A Minibinder for a Brochothrix DUF1128 Protein

How do you grip a surface where oily and polar groups sit side by side? This site on a DUF1128 domain-containing protein from Brochothrix mixes methionines and branched hydrocarbon side chains with amides, charges and exposed backbone. A binder has to cover the grease without stranding polar groups that would otherwise bond to water.

The target sequence: MSLETPSHENVTIMLKEITTKLQMINAEVMAHRTINLDDYEDLYDMYHFVTKRTTFSTNELNMLAEEIGKITIAQK

The starting binder, 93 residues long: MKKEKLKKLLKKFDETGWAVLKLEYKNEKGETVFDLLIIIFEFEGKYYLQIGVYKAKDNKLVKIFAAETEKEKLEEVLENLFKKAEEFIKENL

Predicted complex (target, then binder):
Amino acid sequence: MSLETPSHENVTIMLKEITTKLQMINAEVMAHRTINLDDYEDLYDMYHFVTKRTTFSTNELNMLAEEIGKITIAQK
Amino acid sequence: MKKEKLKKLLKKFDETGWAVLKLEYKNEKGETVFDLLIIIFEFEGKYYLQIGVYKAKDNKLVKIFAAETEKEKLEEVLENLFKKAEEFIKENL
Repeated sequence: MSLETPSHENVTIMLKEITTKLQMINAEVMAHRTINLDDYEDLYDMYHFVTKRTTFSTNELNMLAEEIGKITIAQK
Repeated sequence: MKKEKLKKLLKKFDETGWAVLKLEYKNEKGETVFDLLIIIFEFEGKYYLQIGVYKAKDNKLVKIFAAETEKEKLEEVLENLFKKAEEFIKENL
């Protein structure tokens, strides 16, 4: 599956992985939030940041969580 | 002090439907031993709260307190979860 092509299915896949790496219990619920596709590149960058690592500082987790909120606030 | 930060967290949440707060807990020597990461979000009219407790030394998650609730109970549930997280920290400092 190519995540380089913007699509709502790819957004869900990437949000699921990011929120899972954030250790969110409700990652599946969170993965169904939508984003403005103008923010797709930012989401893709976050996805690659989290998939290349196994551990994160709490500062990094805080920043990731805030950025996810920022790009998903505009759903609908 | 920390109650004021929780009130700010709730105000931010009311504005956007998503809010995050990180808190540090220090021992008697002033060294950070635990971090809390609090996440609140809304989806389809339901409200989700999570407080993760992390060891500051290695950033490992050692406990999660979580709930889902309705809008009218959000502040009460947040305060209850936060109380449980602080009790866990105090027992493990």

The binder lays a four-stranded sheet against the target's helices and loops. Each mutant carries a few swaps in the binder and is compared with the reference, the best design so far. All structures and outcomes here are computed by a prediction model, and none is measured.

1. How would W to V at position 18 and N to M at position 59 change the interaction? W18, on the first strand, touches the target's M24, M30, A65, I68 and G69, while binder N59 meets target F56, S57 and T58. Predicted binding hardly changes, so the reference stays. V18 keeps only M30 and G69, and M59 only S57. A new hydrogen bond from binder T16 to target R33 may offset the losses.

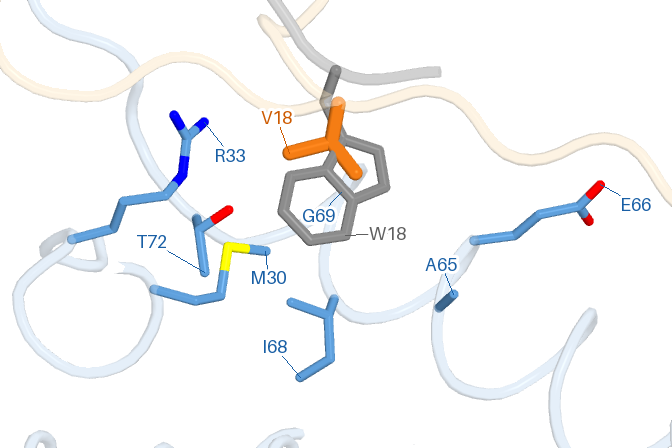
W to V at position 18 near target M30, A65, I68 and G69, with the old side chain gray, the new one orange and target residues blue. Here and below, any dashes link polar atoms that lie close in one sampled model; a bond that most other predictions lack is treated as absent in the text.

2. True or false: Y to E at position 48, N to H at 59 and I to V at 64 make a weaker binder. Y48 rests on the target's N26 and V29, binder N59 bonds to the backbone of target T58, and I64 touches target I25. True, the model expects weaker binding. E48 and V64 make no steady contact, and H59 lacks the hydrogen bond. Uncovering the greasy V29 and I25 may be part of the cost.

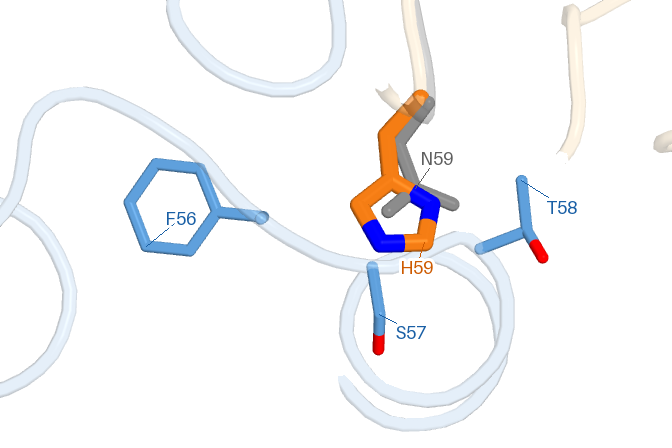
N to H at position 59, beside target F56, S57 and T58.

3. Is there any benefit from T to M at position 16, K to D at 22 and I to L at 64? T16 has no steady partner, K22 reaches the target's T58, N59 and N62, and I64 meets its I25. None; the set is a predicted liability. M16 and L64 only graze the target, and D22 keeps just N62. Aspartate is short and cannot donate a hydrogen bond as lysine does, which could matter here.

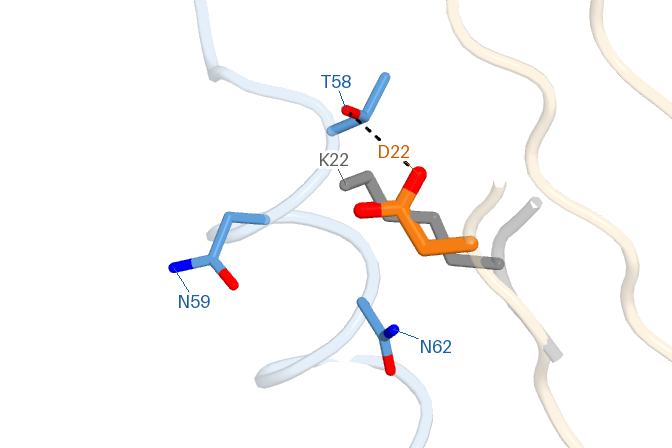
K to D at position 22, with target T58, N59 and N62.

4. Where does a mutant with F to V at position 43, N to D at 59 and I to W at 64 stand? F43 lies against the target's V29, H32 and R33, binder N59 against its F56 to T58, and I64 against its I25. It is ahead in predicted binding and becomes the reference. V43 keeps the same partners, D59 touches S57 and T58, and W64 stays on I25. Binder E42 also reaches target A74, and binder E44 pairs backbones with target Q75. Perhaps the smaller valine lets that loop approach, but no swap can be credited alone.

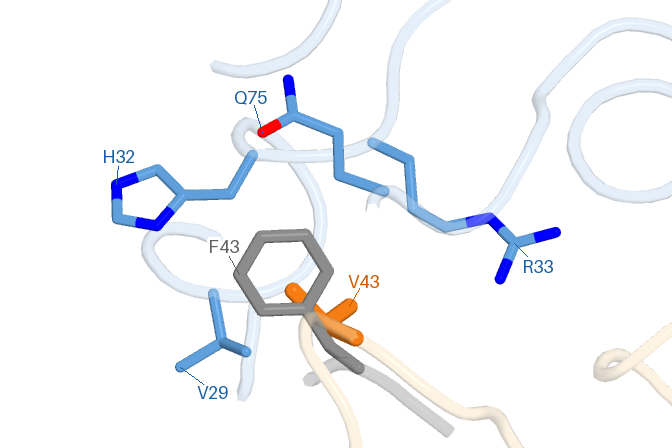
F to V at position 43, among target V29, H32, R33 and Q75.

5. Is the binder improved by E to Q at position 42 and Y to W at 48? E42 touches target A74 and makes a backbone hydrogen bond with target R33, and Y48 sits on target V29. It appears not; modelled binding worsens. Q42 keeps the bond but loses A74. W48 adds N26, yet binder F41 loses that same residue, so the larger ring may simply displace a neighbor.

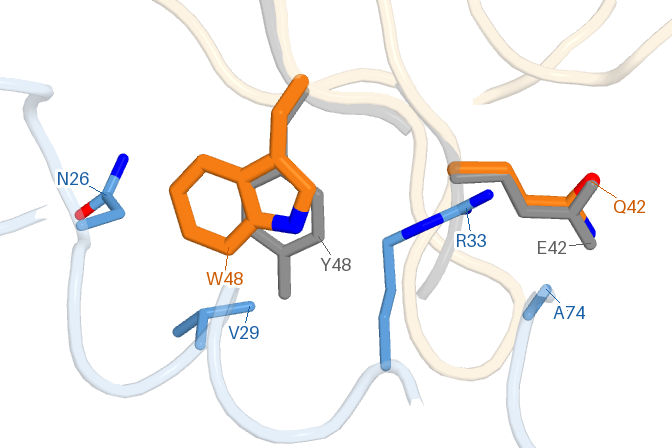
E to Q at position 42 and Y to W at 48, near target N26, V29, R33 and A74.

6. True or false: D to T at position 58 and L to M at 61 would cost some binding. Binder D58 is in a loop with no steady contact, and binder L61, on the fourth strand, only brushes target Q23. False; predicted binding improves, and both swaps join the reference. M61 settles on target I25, plausibly because a flexible, unbranched chain can reach it. Binder T58 has no steady partner either, though it may help indirectly by removing a charge.

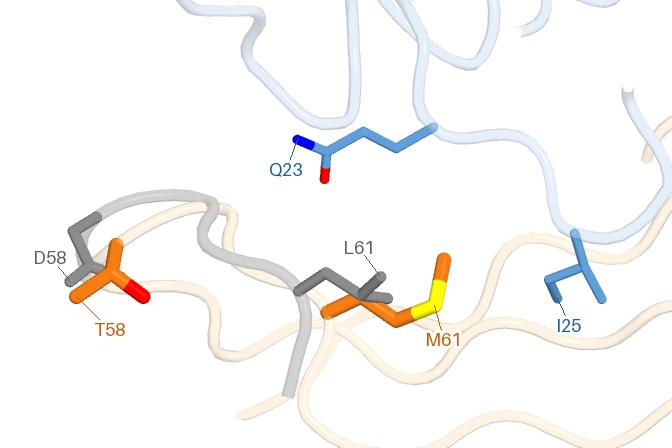
L to M at position 61 and D to T at 58, with target Q23 and I25.

7. What would W to L at position 18, E to S at 42 and Q to S at 50 do to the interaction? W18 spans the target's M30, R33, A65, I68 and G69, and E42 meets its R33 and A74. Q50, on the third strand, touches target I25 and hydrogen bonds to both the backbone and side chain of N26. They are predicted to weaken it greatly. L18 keeps only M30 and G69, S42 loses A74, and S50 bonds to M24 instead. Since the first mutant tolerates a smaller residue at 18, the lost N26 bonds are a likelier suspect.

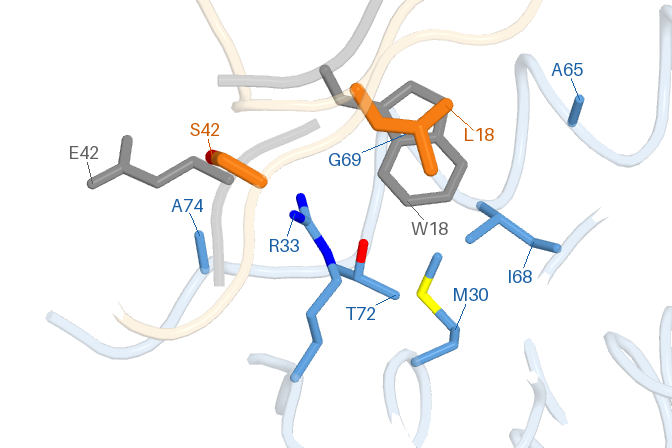
W to L at position 18 and E to S at 42, near target M30, R33, G69 and A74.

8. True or false: V to I at position 20 and L to R at 49 weaken the binder. V20 sits on the target's A65 and E66, while L49 scarcely reaches its N26. True, and by a wide predicted margin. I20 trades A65 for N62, and the salt bridge from binder K12 to target E66 disappears. R49 has no steady target contact, and its charge may disturb the binder's own packing.

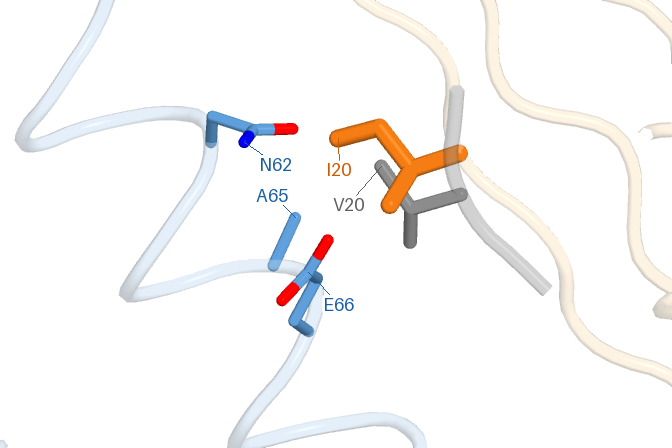
V to I at position 20, against target N62, A65 and E66.

9. Does anything come of V to M at position 20 and Q to N at 50? V20 covers target A65 and E66, and Q50 holds target I25 and N26. Only harm: computed binding falls sharply. M20 shifts to N62 and A65, and N50 has no steady contact. Asparagine keeps the amide but is one carbon shorter, so reach may matter as much as chemistry.

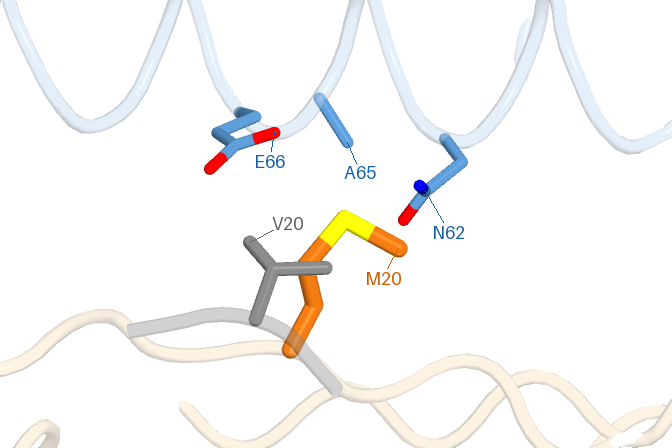
V to M at position 20, beside target N62, A65 and E66.

10. Where do E to M at position 42, Q to M at 50 and D to S at 59 leave the binder? E42 meets the target's R33 and A74, Q50 its I25 and N26, and D59 its S57 and T58. Far behind the reference, the model predicts. M42 and S59 keep their hydrogen bonds but lose some packing. M50 lies on M24 and I25 without bonding to N26, which suggests that length cannot replace the amide.

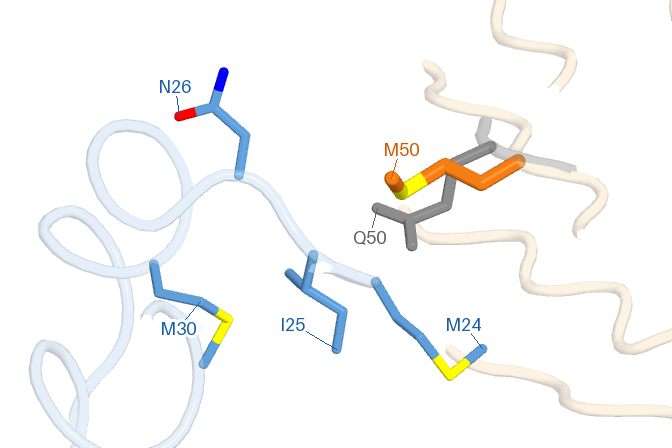
Q to M at position 50, with target M24, I25, N26 and M30.

11. Do G to K at position 45 and K to I at 46 improve the binder? G45, in a loop, just skims target Q75, and K46 has no steady contact. Apparently not; predicted binding is much worse. Neither new residue engages the target, and binder E44 loses its backbone bond to Q75. Glycine allows turns that other residues resist, so replacing it may reshape the loop.

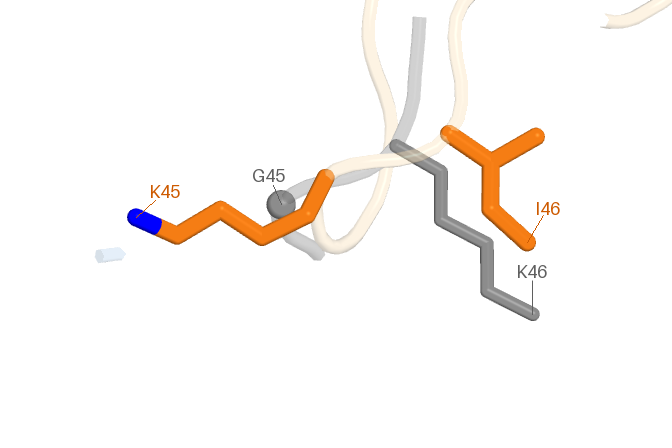
G to K at position 45 and K to I at 46, with no target residue near enough to draw.

12. True or false: Q to K at position 50 and Y to L at 54 would sacrifice binding. Q50 meets the target's I25 and N26, and Y54 lies on its T58 and L61. True, the predicted loss is severe. The model cannot place this binder with confidence, so there are no new contacts to interpret. Losing an amide and an aromatic ring together may remove two supports at once.

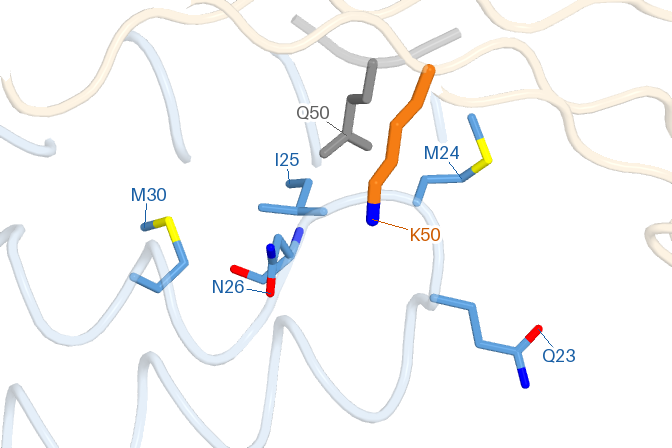
Q to K at position 50, near target M24, I25 and N26.

13. How would E to Q at position 44, I to Q at 51 and Y to H at 54 affect the interaction? E44 pairs backbones with target Q75, I51 grazes target I25, and Y54 covers target T58 and L61. The model expects a much weaker one. Q44 keeps its bond, Q51 has no steady contact, and H54 retains only T58. The smaller, more polar ring may cover L61 poorly, and Q51 could also unsettle the binder's fold.

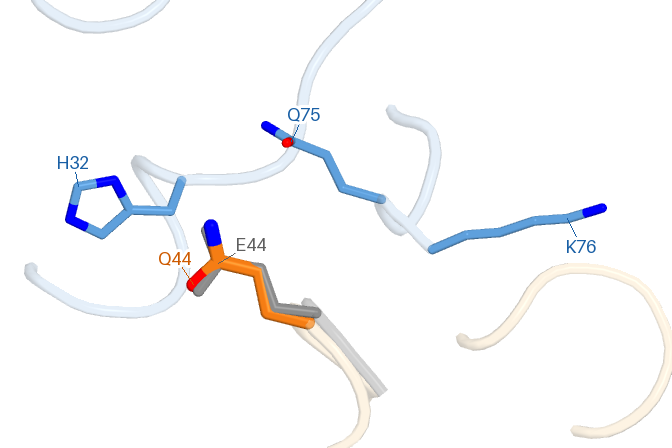
E to Q at position 44, beside target H32, Q75 and K76.

14. True or false: D to N at position 35 and V to A at 43 make the binder weaker. D35, on the second strand, hydrogen bonds to target T58, and V43 touches target V29, H32 and R33. False; predicted binding barely shifts, and the reference stands. N35 keeps the bond, so the charge seems dispensable. A43 makes only glancing contact, but binder E44 picks up H32, perhaps compensating.

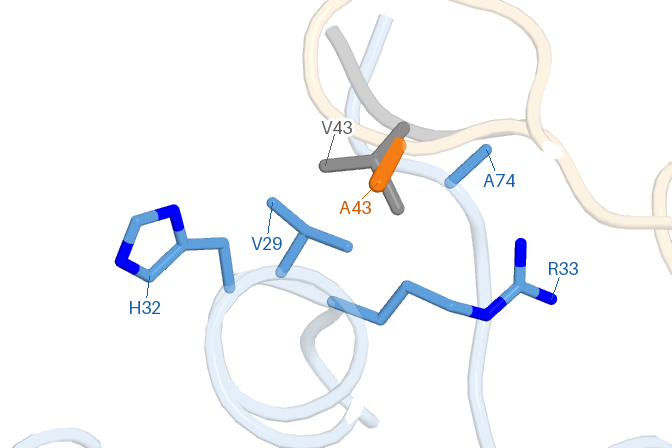
V to A at position 43, among target V29, H32 and R33.

15. Is there a gain from G to K at position 45 and W to V at 64? G45 lightly touches target Q75, and W64 rests on target I25. No, the pair lowers predicted binding. K45 has no steady partner, while V64 still reaches I25. Binder G17, I39 and F41 each lose a contact, hinting at a shifted fit, but the contacts don't reveal which swap is responsible.

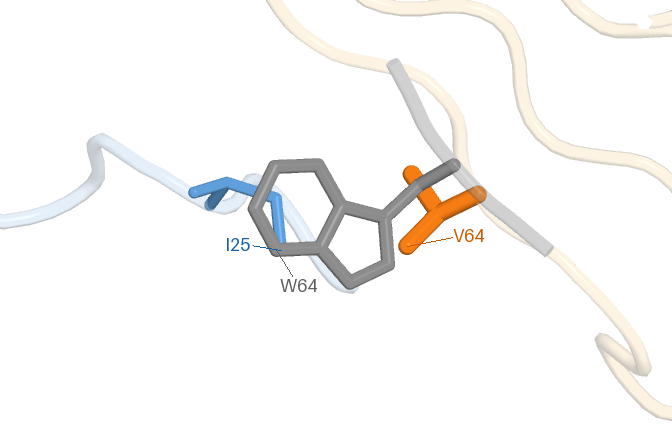
W to V at position 64, next to target I25.

16. How does a mutant with W to M at position 18 and G to Y at 52 compare? W18 stretches from target M30 and R33 to A65, I68 and G69, while G52 hardly reaches target I25. It is level in predicted binding, so neither swap is kept. M18 holds M30, I68 and G69. Y52 covers M24 and I25 and bonds to the I25 backbone, but binder Q50 loses its packing there, so the changes may cancel.

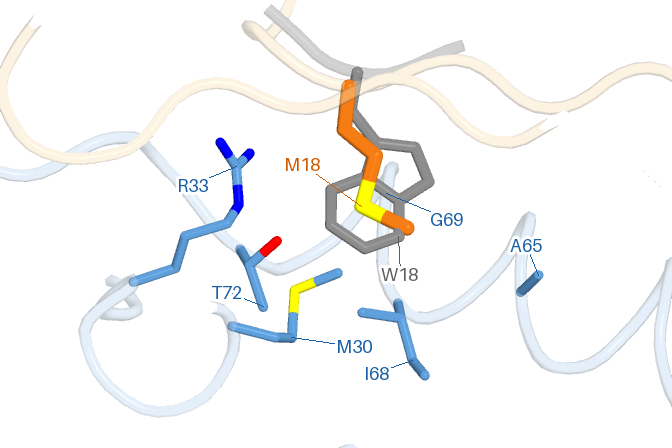
W to M at position 18, facing target M30, A65, I68 and G69.

17. Is the design helped by I to M at position 39, Y to F at 48 and Y to L at 54? I39 touches the target's M30, Y48 its V29, and Y54 its T58 and L61. It seems not; modelled binding drops steeply. F48 keeps V29, but M39 moves to M24 and L54 barely reaches its partners. Binder F41 also loses M30, so two hydrophobic patches are probably less well covered.

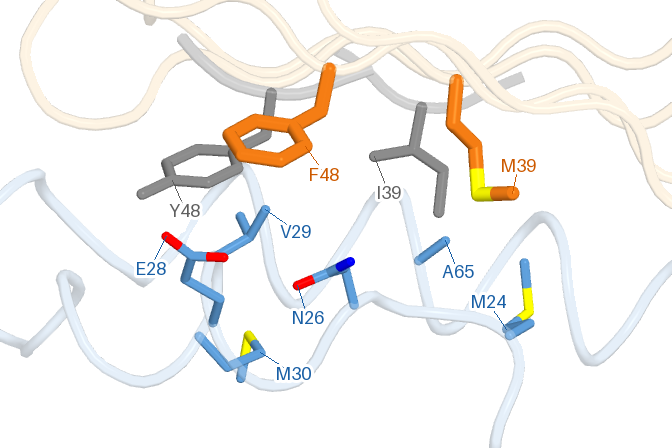
I to M at position 39 and Y to F at 48, near target M24, V29 and M30.

18. True or false: W to Q at position 18, F to S at 41 and D to L at 59 would cost binding. W18 and F41 share target M30, F41 also covers target N26 and V29, and D59 bonds to the backbone of target T58. True, the expected loss is large, and no reliable binding arrangement emerges. Trading two aromatic rings for polar groups likely strips away hydrophobic contact, though L59 may contribute too.

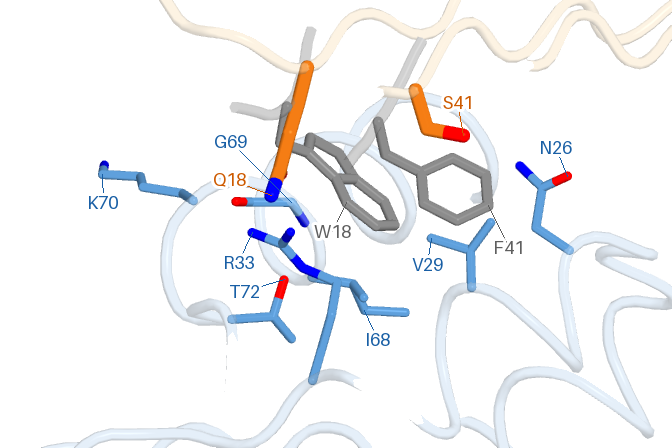
W to Q at position 18 and F to S at 41, near target N26, V29, I68 and G69.

The best design is the sixth mutant, which carries V43, T58, D59, M61 and W64. Its interface is confidently modelled, and its predicted binding is far better than that of the starting design.

The final sequence: MKKEKLKKLLKKFDETGWAVLKLEYKNEKGETVFDLLIIIFEVEGKYYLQIGVYKAKTDKMVKWFAAETEKEKLEEVLENLFKKAEEFIKENL

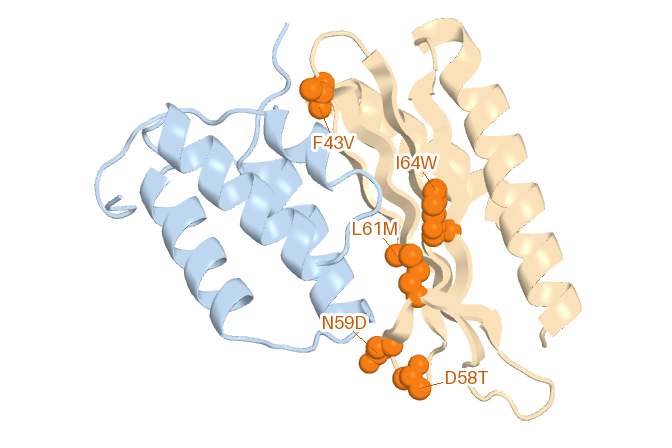
The final complex, with the target pale blue, the binder pale orange and side chains that differ from the start as orange spheres.

So what does this target want? The predictions favor hydrophobic cover with well-placed polar partners. Binder W18, I39 and F41 gather around target M30, Y48 covers V29, and M61 and W64 meet I25. Glutamine at binder position 50 supplies an amide long enough to bond to target N26, and tyrosine at 54 spans target T58 and L61. Every mutant that replaces either fares far worse, although always alongside other swaps.

Around the edges, the predictions favor a compact valine at binder position 20, a long lysine at 22, a hydrogen-bonding group at 35 and aspartate at 59. Position 43 tolerates a small side chain, and 18 can accept valine or methionine in some combinations. They argue against replacing the loop glycine at 45, putting polar groups at 49 and 51, or giving up the hydrophobic side chains at 18 and 41 together.